# Shaping a minibinder against a bacterial acetyltransferase

Our target was a bacterial acetyltransferase, or possibly one domain of it.

Target sequence: MNEIKKDKDKFYIGENSANPIAEITFISTDDNKLIVNHTYVSDSLRGQGIAMKLVEKVIEYARAENKKIVPACSYVDKVMTNKDEYKDILE

The site spanned several strands, the neighbouring loops and one face of a helix. Facing it was a 76-residue minibinder built largely of strands.

Starting design: QRRRRRRIRRRTRRYKKNGETITFTIITIIDEDEDGTTTTITITIIITENGETTYYIQDEDGNEVDADDDILAIIT

A model of the two together, with the target as the first chain:
């Protein structure tokens, strides 16, 4: 149920990519940036740290692909910006 | 009542995806009320080369927020 799956432009939880109950979306640019532009977690998943687990998946993906993350949504900006542990992976 | 001070920060960046320019504008609105309590709204605007525009308006926790007249004026 809480299995995080990947599609081309997102990590998500749900039966299919089109109707997720949680997701984090991104745009991969030609100069190796991952612009993380939206996060969503349904009320049914609250209290389980799902939003942060989705961010961790994006971080793992960015490191594997040698890309830098551009926080372009409020949650990701709050979590990652001005943190020493993410300094090496933020644009 | 309500708002003692509003600070607005705007950042625009351009990136290429498959040769197309995508423009990201991030607007951060920080409202301070008379008690010194702050609230923050973030607007993310994504414009493709053909002019298609997508935007998100979210509070600090990522909840979607409806645009009021002041926010609409900032976006346009």
């Amino acid at each position: 149920m809480n299995e995080i799956k990947k599609d081309k432009d997102k990590f998500y939880i749900g039966e299919n990519s089109a109707n997720p109950i949680a997701e984090i979306t991104f745009i991969s640019t030609d100069d190796n940036k991952l612009i993380v532009n939206h996060t969503y977690v349904s009320d049914s998943l609250r209290g389980q740290g799902i939003a942060m687990k989705l961010v961790e998946k994006v971080i793992e993906y960015a490191r594997a692909e040698n890309k830098k993350i551009v926080p372009a949504c409020s949650y990701v900006d709050k979590v990652m910006t001005n943190k020493d542990e993410y300094k090496d992976i933020l644009e | 009542q309500r708002r003692r001070r509003r600070r607005i920060r705007r950042r625009t960046r351009r990136y290429k995806k498959n040769g197309e320019t995508i423009t990201f504008t991030i607007i951060t609105i920080i409202d301070e009320d008379e008690d010194g309590t702050t609230t923050t709204i973030t607007i993310t605007i994504i414009i493709t080369e053909n002019g298609e525009t997508t935007y998100y308006i979210q509070d600090e926790d990522g909840n979607e927020v409806d645009a009021d007249d002041d926010i609409l004026a900032i976006i346009t």

Every structure and outcome here came from computation, with nothing measured at the bench.

At the outset, the binder's first strand ran past target Ile27, Asp30 and Glu91. Its middle strands covered target Ile35 and Ala72, its fourth strand met target His38, and the following loop reached the helix at target Ser74 and Lys78. Each candidate changed the working design, meaning the best so far, and was compared with it.

## Candidate 1

Phe24Leu + Thr48Asp + Gln58Lys + Ile74Val scored far above the starting design. On the second strand, Phe24 had rested against target Ile27 and Ile35; the smaller leucine met target Ala72 instead, while binder Ile46 picked up target Ile27. On the fourth strand, Gln58 had only grazed the surface, whereas lysine hydrogen-bonded to target His38 and the Thr39 backbone. Binder positions 48 and 74 made no lasting contact. Closer nonpolar fit and the new bonds could both have helped. All four changes entered the working design.

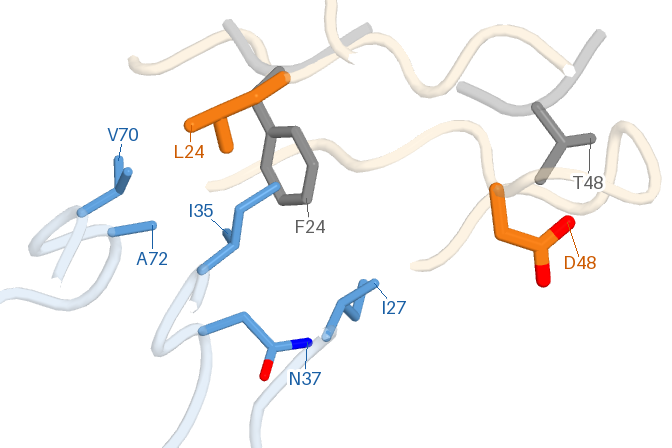
Phe24Leu and Thr48Asp near target Ile27, Ile35 and Ala72, with old side chains gray, new ones orange and target residues blue. Dashes in these pictures mark polar contacts in a single prediction; the text counts only contacts that most of the models share.

## Candidate 2

With Lys17Glu + Glu60Leu + Asp61Arg, predicted affinity fell. In the binder's loop, Asp61 had formed a salt bridge with target Lys78; arginine gave that up and sat near the like charge of target Arg46, a plausible source of repulsion. Leu60 only skimmed the helix, and Glu17 still lay against target Ile27. We kept the working design.

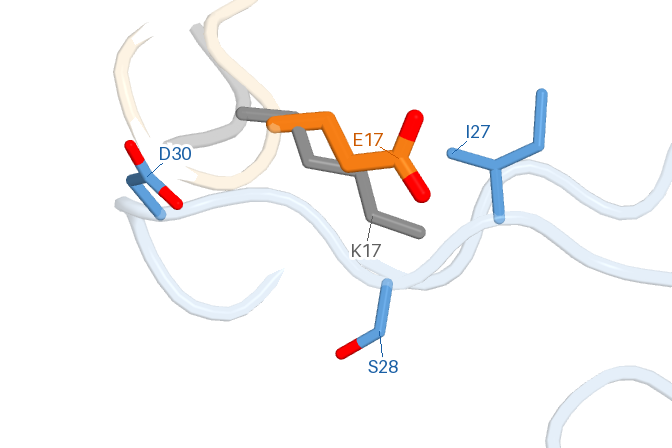
Lys17Glu beside target Ile27, Ser28 and Asp30.

## Candidate 3

Lys16His + Tyr56Gln + Asp59Asn + Glu60Trp was predicted to be severely damaging and was dropped. His16 preserved the backbone pairing with target Asp30 but no longer nestled against it. Gln56 traded the ring's contact with target His38 for a bond to the target's Asn37 backbone. Asn59 still bonded to target Ser74, and Trp60 reached target Lys78, yet binder Lys17 and Ile26 lost their nonpolar contacts. The added bonds apparently could not replace the lost packing.

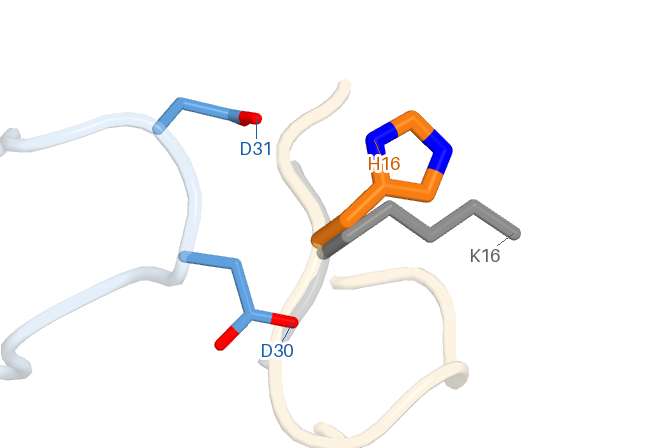
Lys16His next to target Asp30 and Asp31.

## Candidate 4

Lys58Gln + Glu60Asp + Val74Leu was predicted to be tolerated, scoring about level. Gln58 held the bond to the target's Thr39 backbone and released target His38. Asp60 remained peripheral, and binder Leu74 stayed off the interface. This suggested that the lysine's second bond was dispensable and probably not the main source of the first gain. The working design stood.

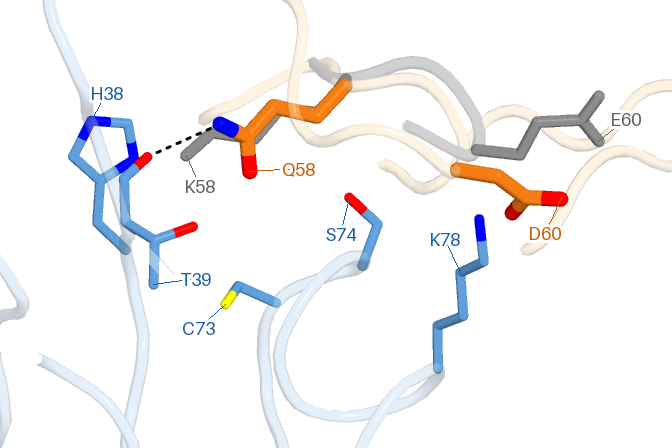
Lys58Gln and Glu60Asp near target His38, Thr39, Ser74 and Lys78.

## Candidate 5

Asp33Asn + Ile47Thr + Lys58Arg scored below the working design and was set aside. Binder positions 33 and 47 had no firm contact before or after. Arg58 retained the positive charge but lost the bonds to both target His38 and Thr39. Its broader tip may have fitted poorly, though threonine at 47 could also have affected the binder's own fold.

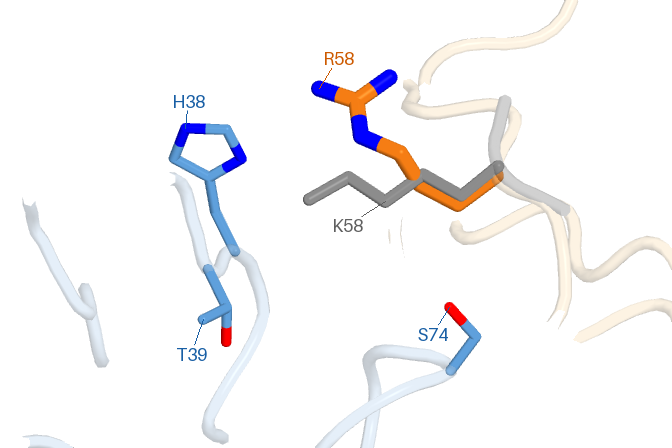
Lys58Arg facing target His38, Thr39 and Ser74.

## Candidate 6

Predicted affinity fell for Ile22Val + Thr44Val + Glu60Asp, so it went no further. Thr44, on the third strand, both touched target Ala72 and hydrogen-bonded to its backbone. Valine has nearly the same shape without the hydroxyl, and it kept only the touch. Positions 22 and 60 were marginal, and binder Asp59 lost its bond to target Ser74. The missing hydroxyl was a reasonable suspect.

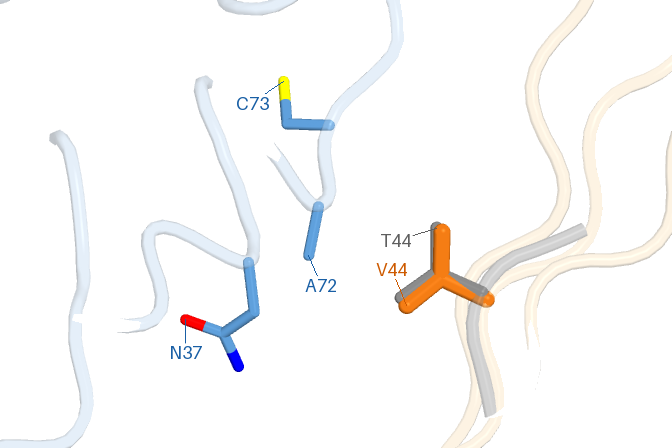
Thr44Val beside target Asn37, Ala72 and Cys73.

## Candidate 7

Gln1Asn + Gly62Tyr + Thr76Gln was predicted to be advantageous. Both binder termini stayed clear of the target. In the loop, Gly62 had merely brushed target Ser74, but tyrosine lay across target Ser74, Tyr75 and Lys78, and binder Thr42 also settled against that serine. Binder Asp59 lost its hydrogen bond and Asp61 its salt bridge, so covering the helix with a broad ring seemed worth more than those polar links. All three changes were carried into the working design.

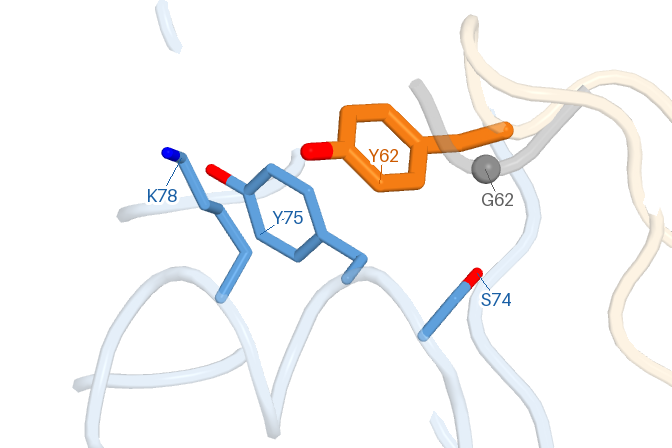
Gly62Tyr against target Ser74, Tyr75 and Lys78.

## Candidate 8

Lys17Arg + Ile22Glu + Tyr56Thr + Tyr62Met scored far below the working design and was discarded. Arg17 lost the lysine's bond to the target's Ser28 backbone, Thr56 no longer met target His38, and Glu22 engaged nothing. Met62 moved toward target Thr39, Val41 and Ala51, retaining only Tyr75 on the helix. The whole binder shifted, and its Tyr15 lost several contacts. Removing two rings may have loosened its seating.

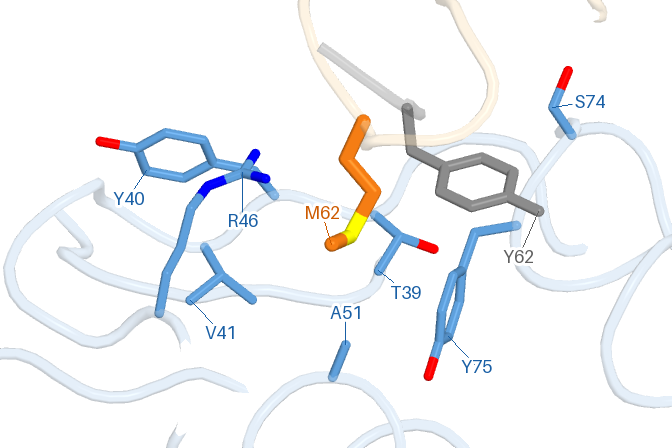
Tyr62Met among target Thr39, Val41, Ala51 and Tyr75.

## Candidate 9

Tyr15Asp + Lys16Trp + Tyr62Asn was predicted to be severely damaging. No reliable placement emerged, so the new contacts could not be read. Previously, binder Tyr15 had touched target Thr29, Lys33, Ile35 and Val70 and hydrogen-bonded to Glu91. A short, acidic aspartate would be ill suited to that job, but Lys16's fit against target Asp30 and Tyr62's cover of the helix were also at stake. Nothing was retained.

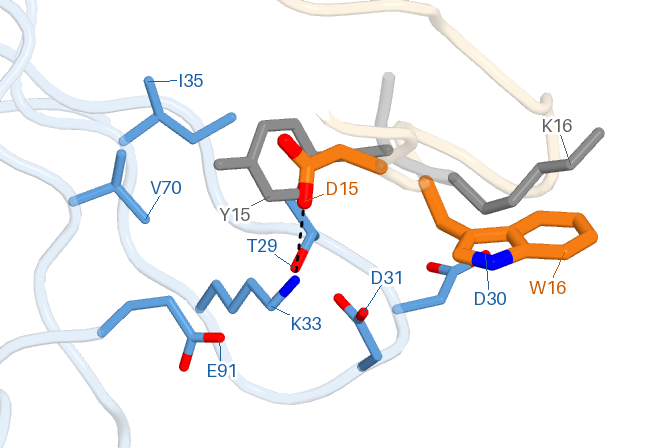
Tyr15Asp and Lys16Trp with target Thr29, Asp30, Lys33, Ile35 and Glu91.

## Candidate 10

For Lys16Arg + Asn18Trp + Ile46Phe + Tyr56Arg, predicted affinity fell sharply, and we moved on. Arg16 and Trp18 maintained their backbone bonds to target Asp30, and Arg56 even added a bond to target His38. On the third strand, however, Phe46 touched target Ile27 without Asn37, and binder Ile26 and Thr44 both stopped nestling against target Ala72. The bulky ring may have propped the sheet away from the surface.

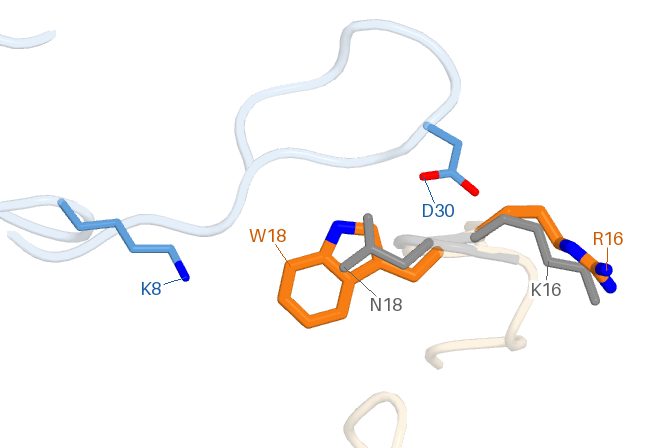
Lys16Arg and Asn18Trp near target Lys8 and Asp30.

## Candidate 11

Arg13Asn + Lys16Arg + Gly19Phe + Leu24His scored far lower and was not adopted. Short, neutral Asn13 lost the salt bridge to target Glu91, and binder Tyr15 let go of that glutamate too. Phe19 lost the glycine's backbone bond to target Asp30, where Arg16 kept only its backbone pairing. His24 still touched target Ala72. The first strand appeared to have weakened at both ends.

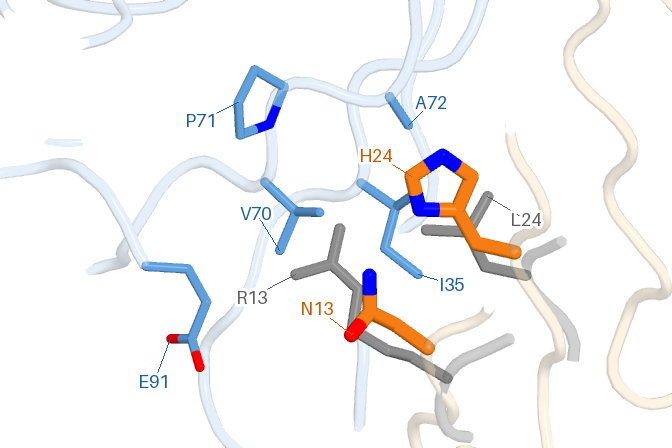
Leu24His and Arg13Asn with target Ile35, Ala72 and Glu91.

## Candidate 12

Predicted affinity dropped steeply with Tyr56Arg + Lys58Asn + Tyr62Leu. Arg56 again bonded to target His38, but Asn58, probably too short, made neither of the lysine's bonds. Leu62 touched only Tyr75 of the three target helix residues, and binder Asn63 lost a hydrogen bond to target Arg46. One new bond seemingly could not offset this thinner coverage. The working design remained.

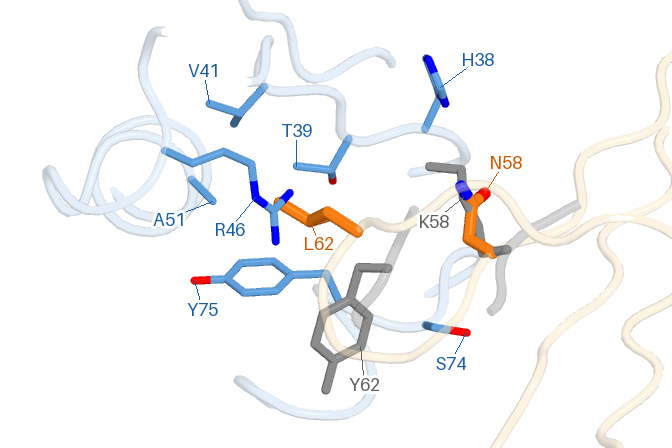
Tyr62Leu and Lys58Asn near target His38, Thr39, Ser74 and Tyr75.

## Candidate 13

Leu24Ile + Ile26Thr + Thr44Ile + Tyr62Gly was predicted to be heavily damaging and was left behind. Ile24 added contact with target Ile35, but the smaller, polar Thr26 came away from target Ala72, and Ile44 could not bond to that residue's backbone. Gly62 left the helix mostly uncovered. Binder Ile46, Lys58 and Asn63 each lost a contact too, so the cost was probably shared.

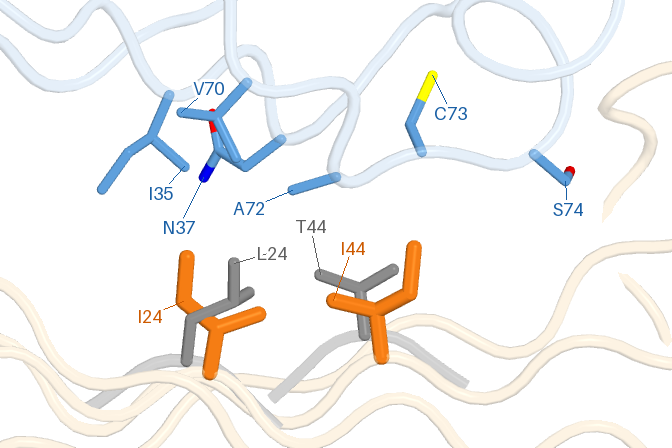
Leu24Ile and Thr44Ile around target Ile35, Asn37 and Ala72.

## Candidate 14

Leu24Arg + Ile26Gln + Ile46Val + Tyr56Asn came in far below the working design, which we kept. Arg24 left target Ala72 for Val70 and the Pro71 backbone, Gln26 disengaged, and the shorter Val46 lost target Ile27 and Asn37. Asn56 swapped target His38 for Cys73 and a bond to the Ala72 backbone. Fresh hydrogen bonds looked like poor compensation for dismantling the nonpolar centre.

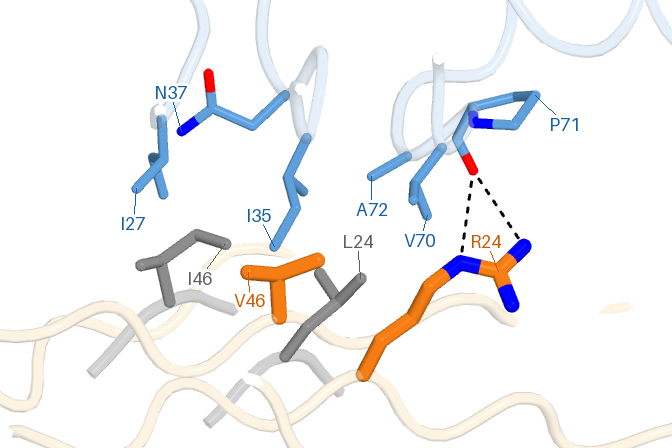
Leu24Arg and Ile46Val among target Ile27, Asn37, Val70, Pro71 and Ala72.

## Candidate 15

With Arg13His + Leu24Met + Tyr62Leu, predicted affinity fell a long way. The binder's position was too uncertain to assign contacts. The replaced residues had engaged target Glu91, Ala72 and the helix respectively, so three separate holds may have been disturbed at once. None of the changes was kept.

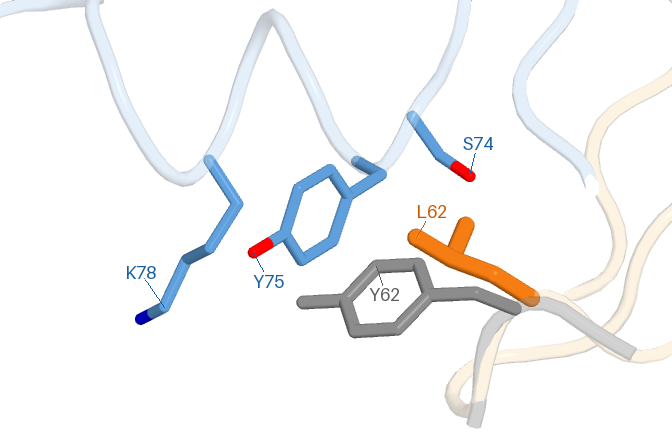
Tyr62Leu, laid onto the earlier design's pose, beside target Ser74, Tyr75 and Lys78.

## Candidate 16

Asn1Val + Thr44Ile + Tyr62Gly + Ile75Leu scored far below the working design and was dropped. Binder positions 1 and 75 lay outside the interface. Ile44 again lacked the bond to the target's Ala72 backbone, and Gly62 hardly reached the helix. Binder Asp61 recovered its salt bridge to target Lys78, but binder Lys17, Ile26 and Thr42 lost packing. Removing the hydroxyl and the ring together was the likeliest explanation.

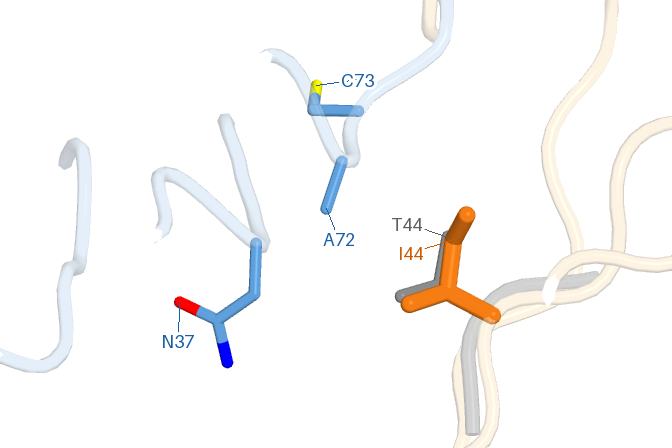
Thr44Ile next to target Asn37, Ala72 and Cys73.

## Candidate 17

Arg13Asp + Lys16Leu + Ile22Val + Lys58Arg was predicted to be strongly damaging and was not taken up. Asp13 replaced the salt bridge partner of target Glu91 with a like charge, and binder Tyr15 again lost that glutamate, hinting that the arginine helped hold it there. Leu16 preserved the contacts with target Asp30, and Val22 sat clear. Arg58 bonded to target His38 but missed the Thr39 backbone.

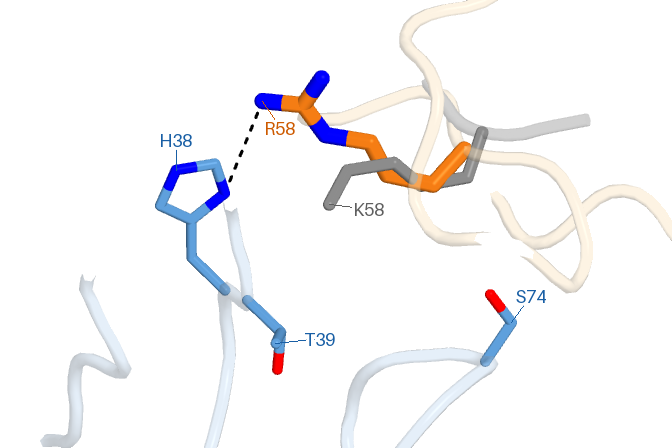
Lys58Arg alongside target His38, Thr39 and Ser74.

## Candidate 18

Predicted affinity fell with Lys17Glu + Asp48Thr + Lys58Gln + Tyr62Gly, leaving the working design in place. Glu17 lost the bond to the target's Ser28 backbone, Thr48 stayed out of contact, and Gln58 bonded only to the target's Thr39 backbone. With glycine at 62, binder Asp59 and Asp61 regained their links to target Ser74 and Lys78, apparently without making up for the ring.

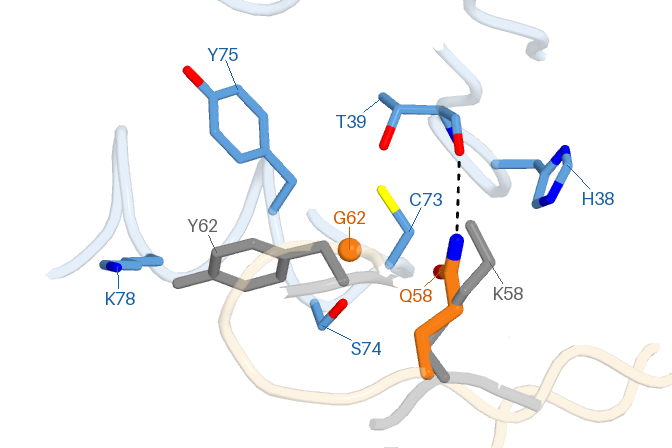
Lys58Gln and Tyr62Gly near target His38, Thr39, Ser74 and Tyr75.

## Candidate 19

Lys58Gln + Tyr62Gly + Glu64Pro scored below the working design and was set aside. Gln58 now bonded to target Ser74 instead of His38 and Thr39. Pro64 gave up a faint contact with target His38, and binder Asn63 released target Arg46. The two loop aspartates recovered their polar links once more. Since Gln58 had been tolerated earlier, the missing ring was a likely cause, although proline may also have constrained the loop.

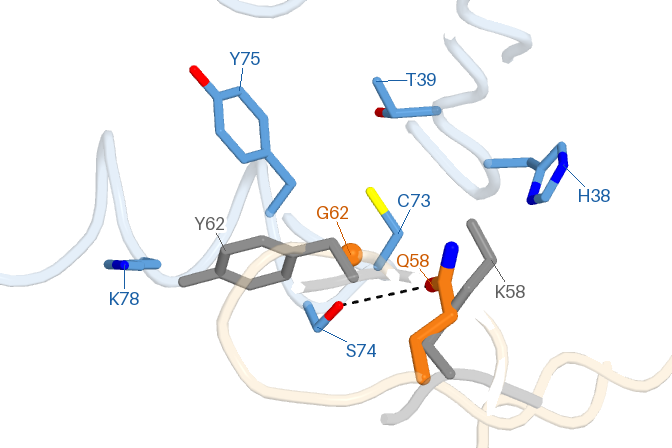
Lys58Gln and Tyr62Gly with target Thr39, Ser74, Tyr75 and Lys78.

## The final design and what the target wanted

The best design was candidate 7, which included the changes of candidate 1. It scored far above the start, with a confidently predicted interface.

Final design: NRRRRRRIRRRTRRYKKNGETITLTIITIIDEDEDGTTTTITITIIIDENGETTYYIKDEDYNEVDADDDILAVIQ

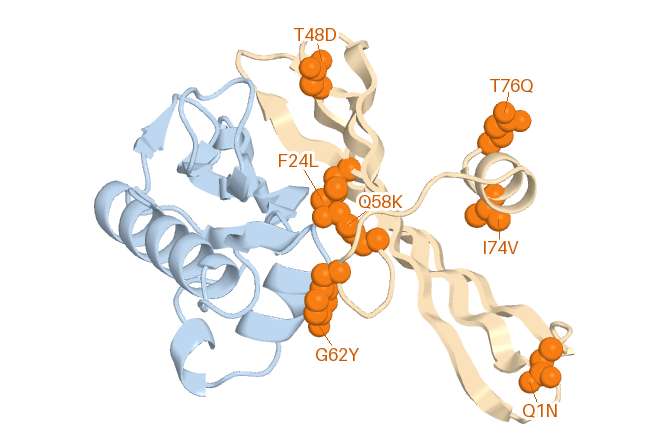
The whole final complex, with the target pale blue, the binder pale orange and side chains that differ from the start as orange spheres.

Because changes always came in groups, each position's role remained an inference. Along the first strand and its turn, the predictions favored a long cation at binder 13 for target Glu91, and tyrosine at 15 to cover target Ile35 and its neighbours while bonding to that glutamate. They also favored Lys17 against target Ile27, and backbone bonds from binder Lys16, Asn18 and Gly19 to target Asp30.

In the centre, they favored medium-sized aliphatic side chains: binder Leu24 and Ile26 over target Ala72, and Ile46 against target Ile27 and Asn37. Binder Thr44 supplied a hydroxyl for the target's Ala72 backbone. Farther along, they favored binder Tyr56 against target His38, lysine or glutamine at 58 able to reach the target's Thr39 backbone, and Tyr62 spread across the helix.

The predictions disfavored candidates that put polar or bulky residues in the nonpolar centre, removed the hydroxyl at binder 44, replaced a contacting tyrosine, or placed like charges near target Glu91 or Arg46. New hydrogen bonds did not rescue candidates that had given up broad, close packing.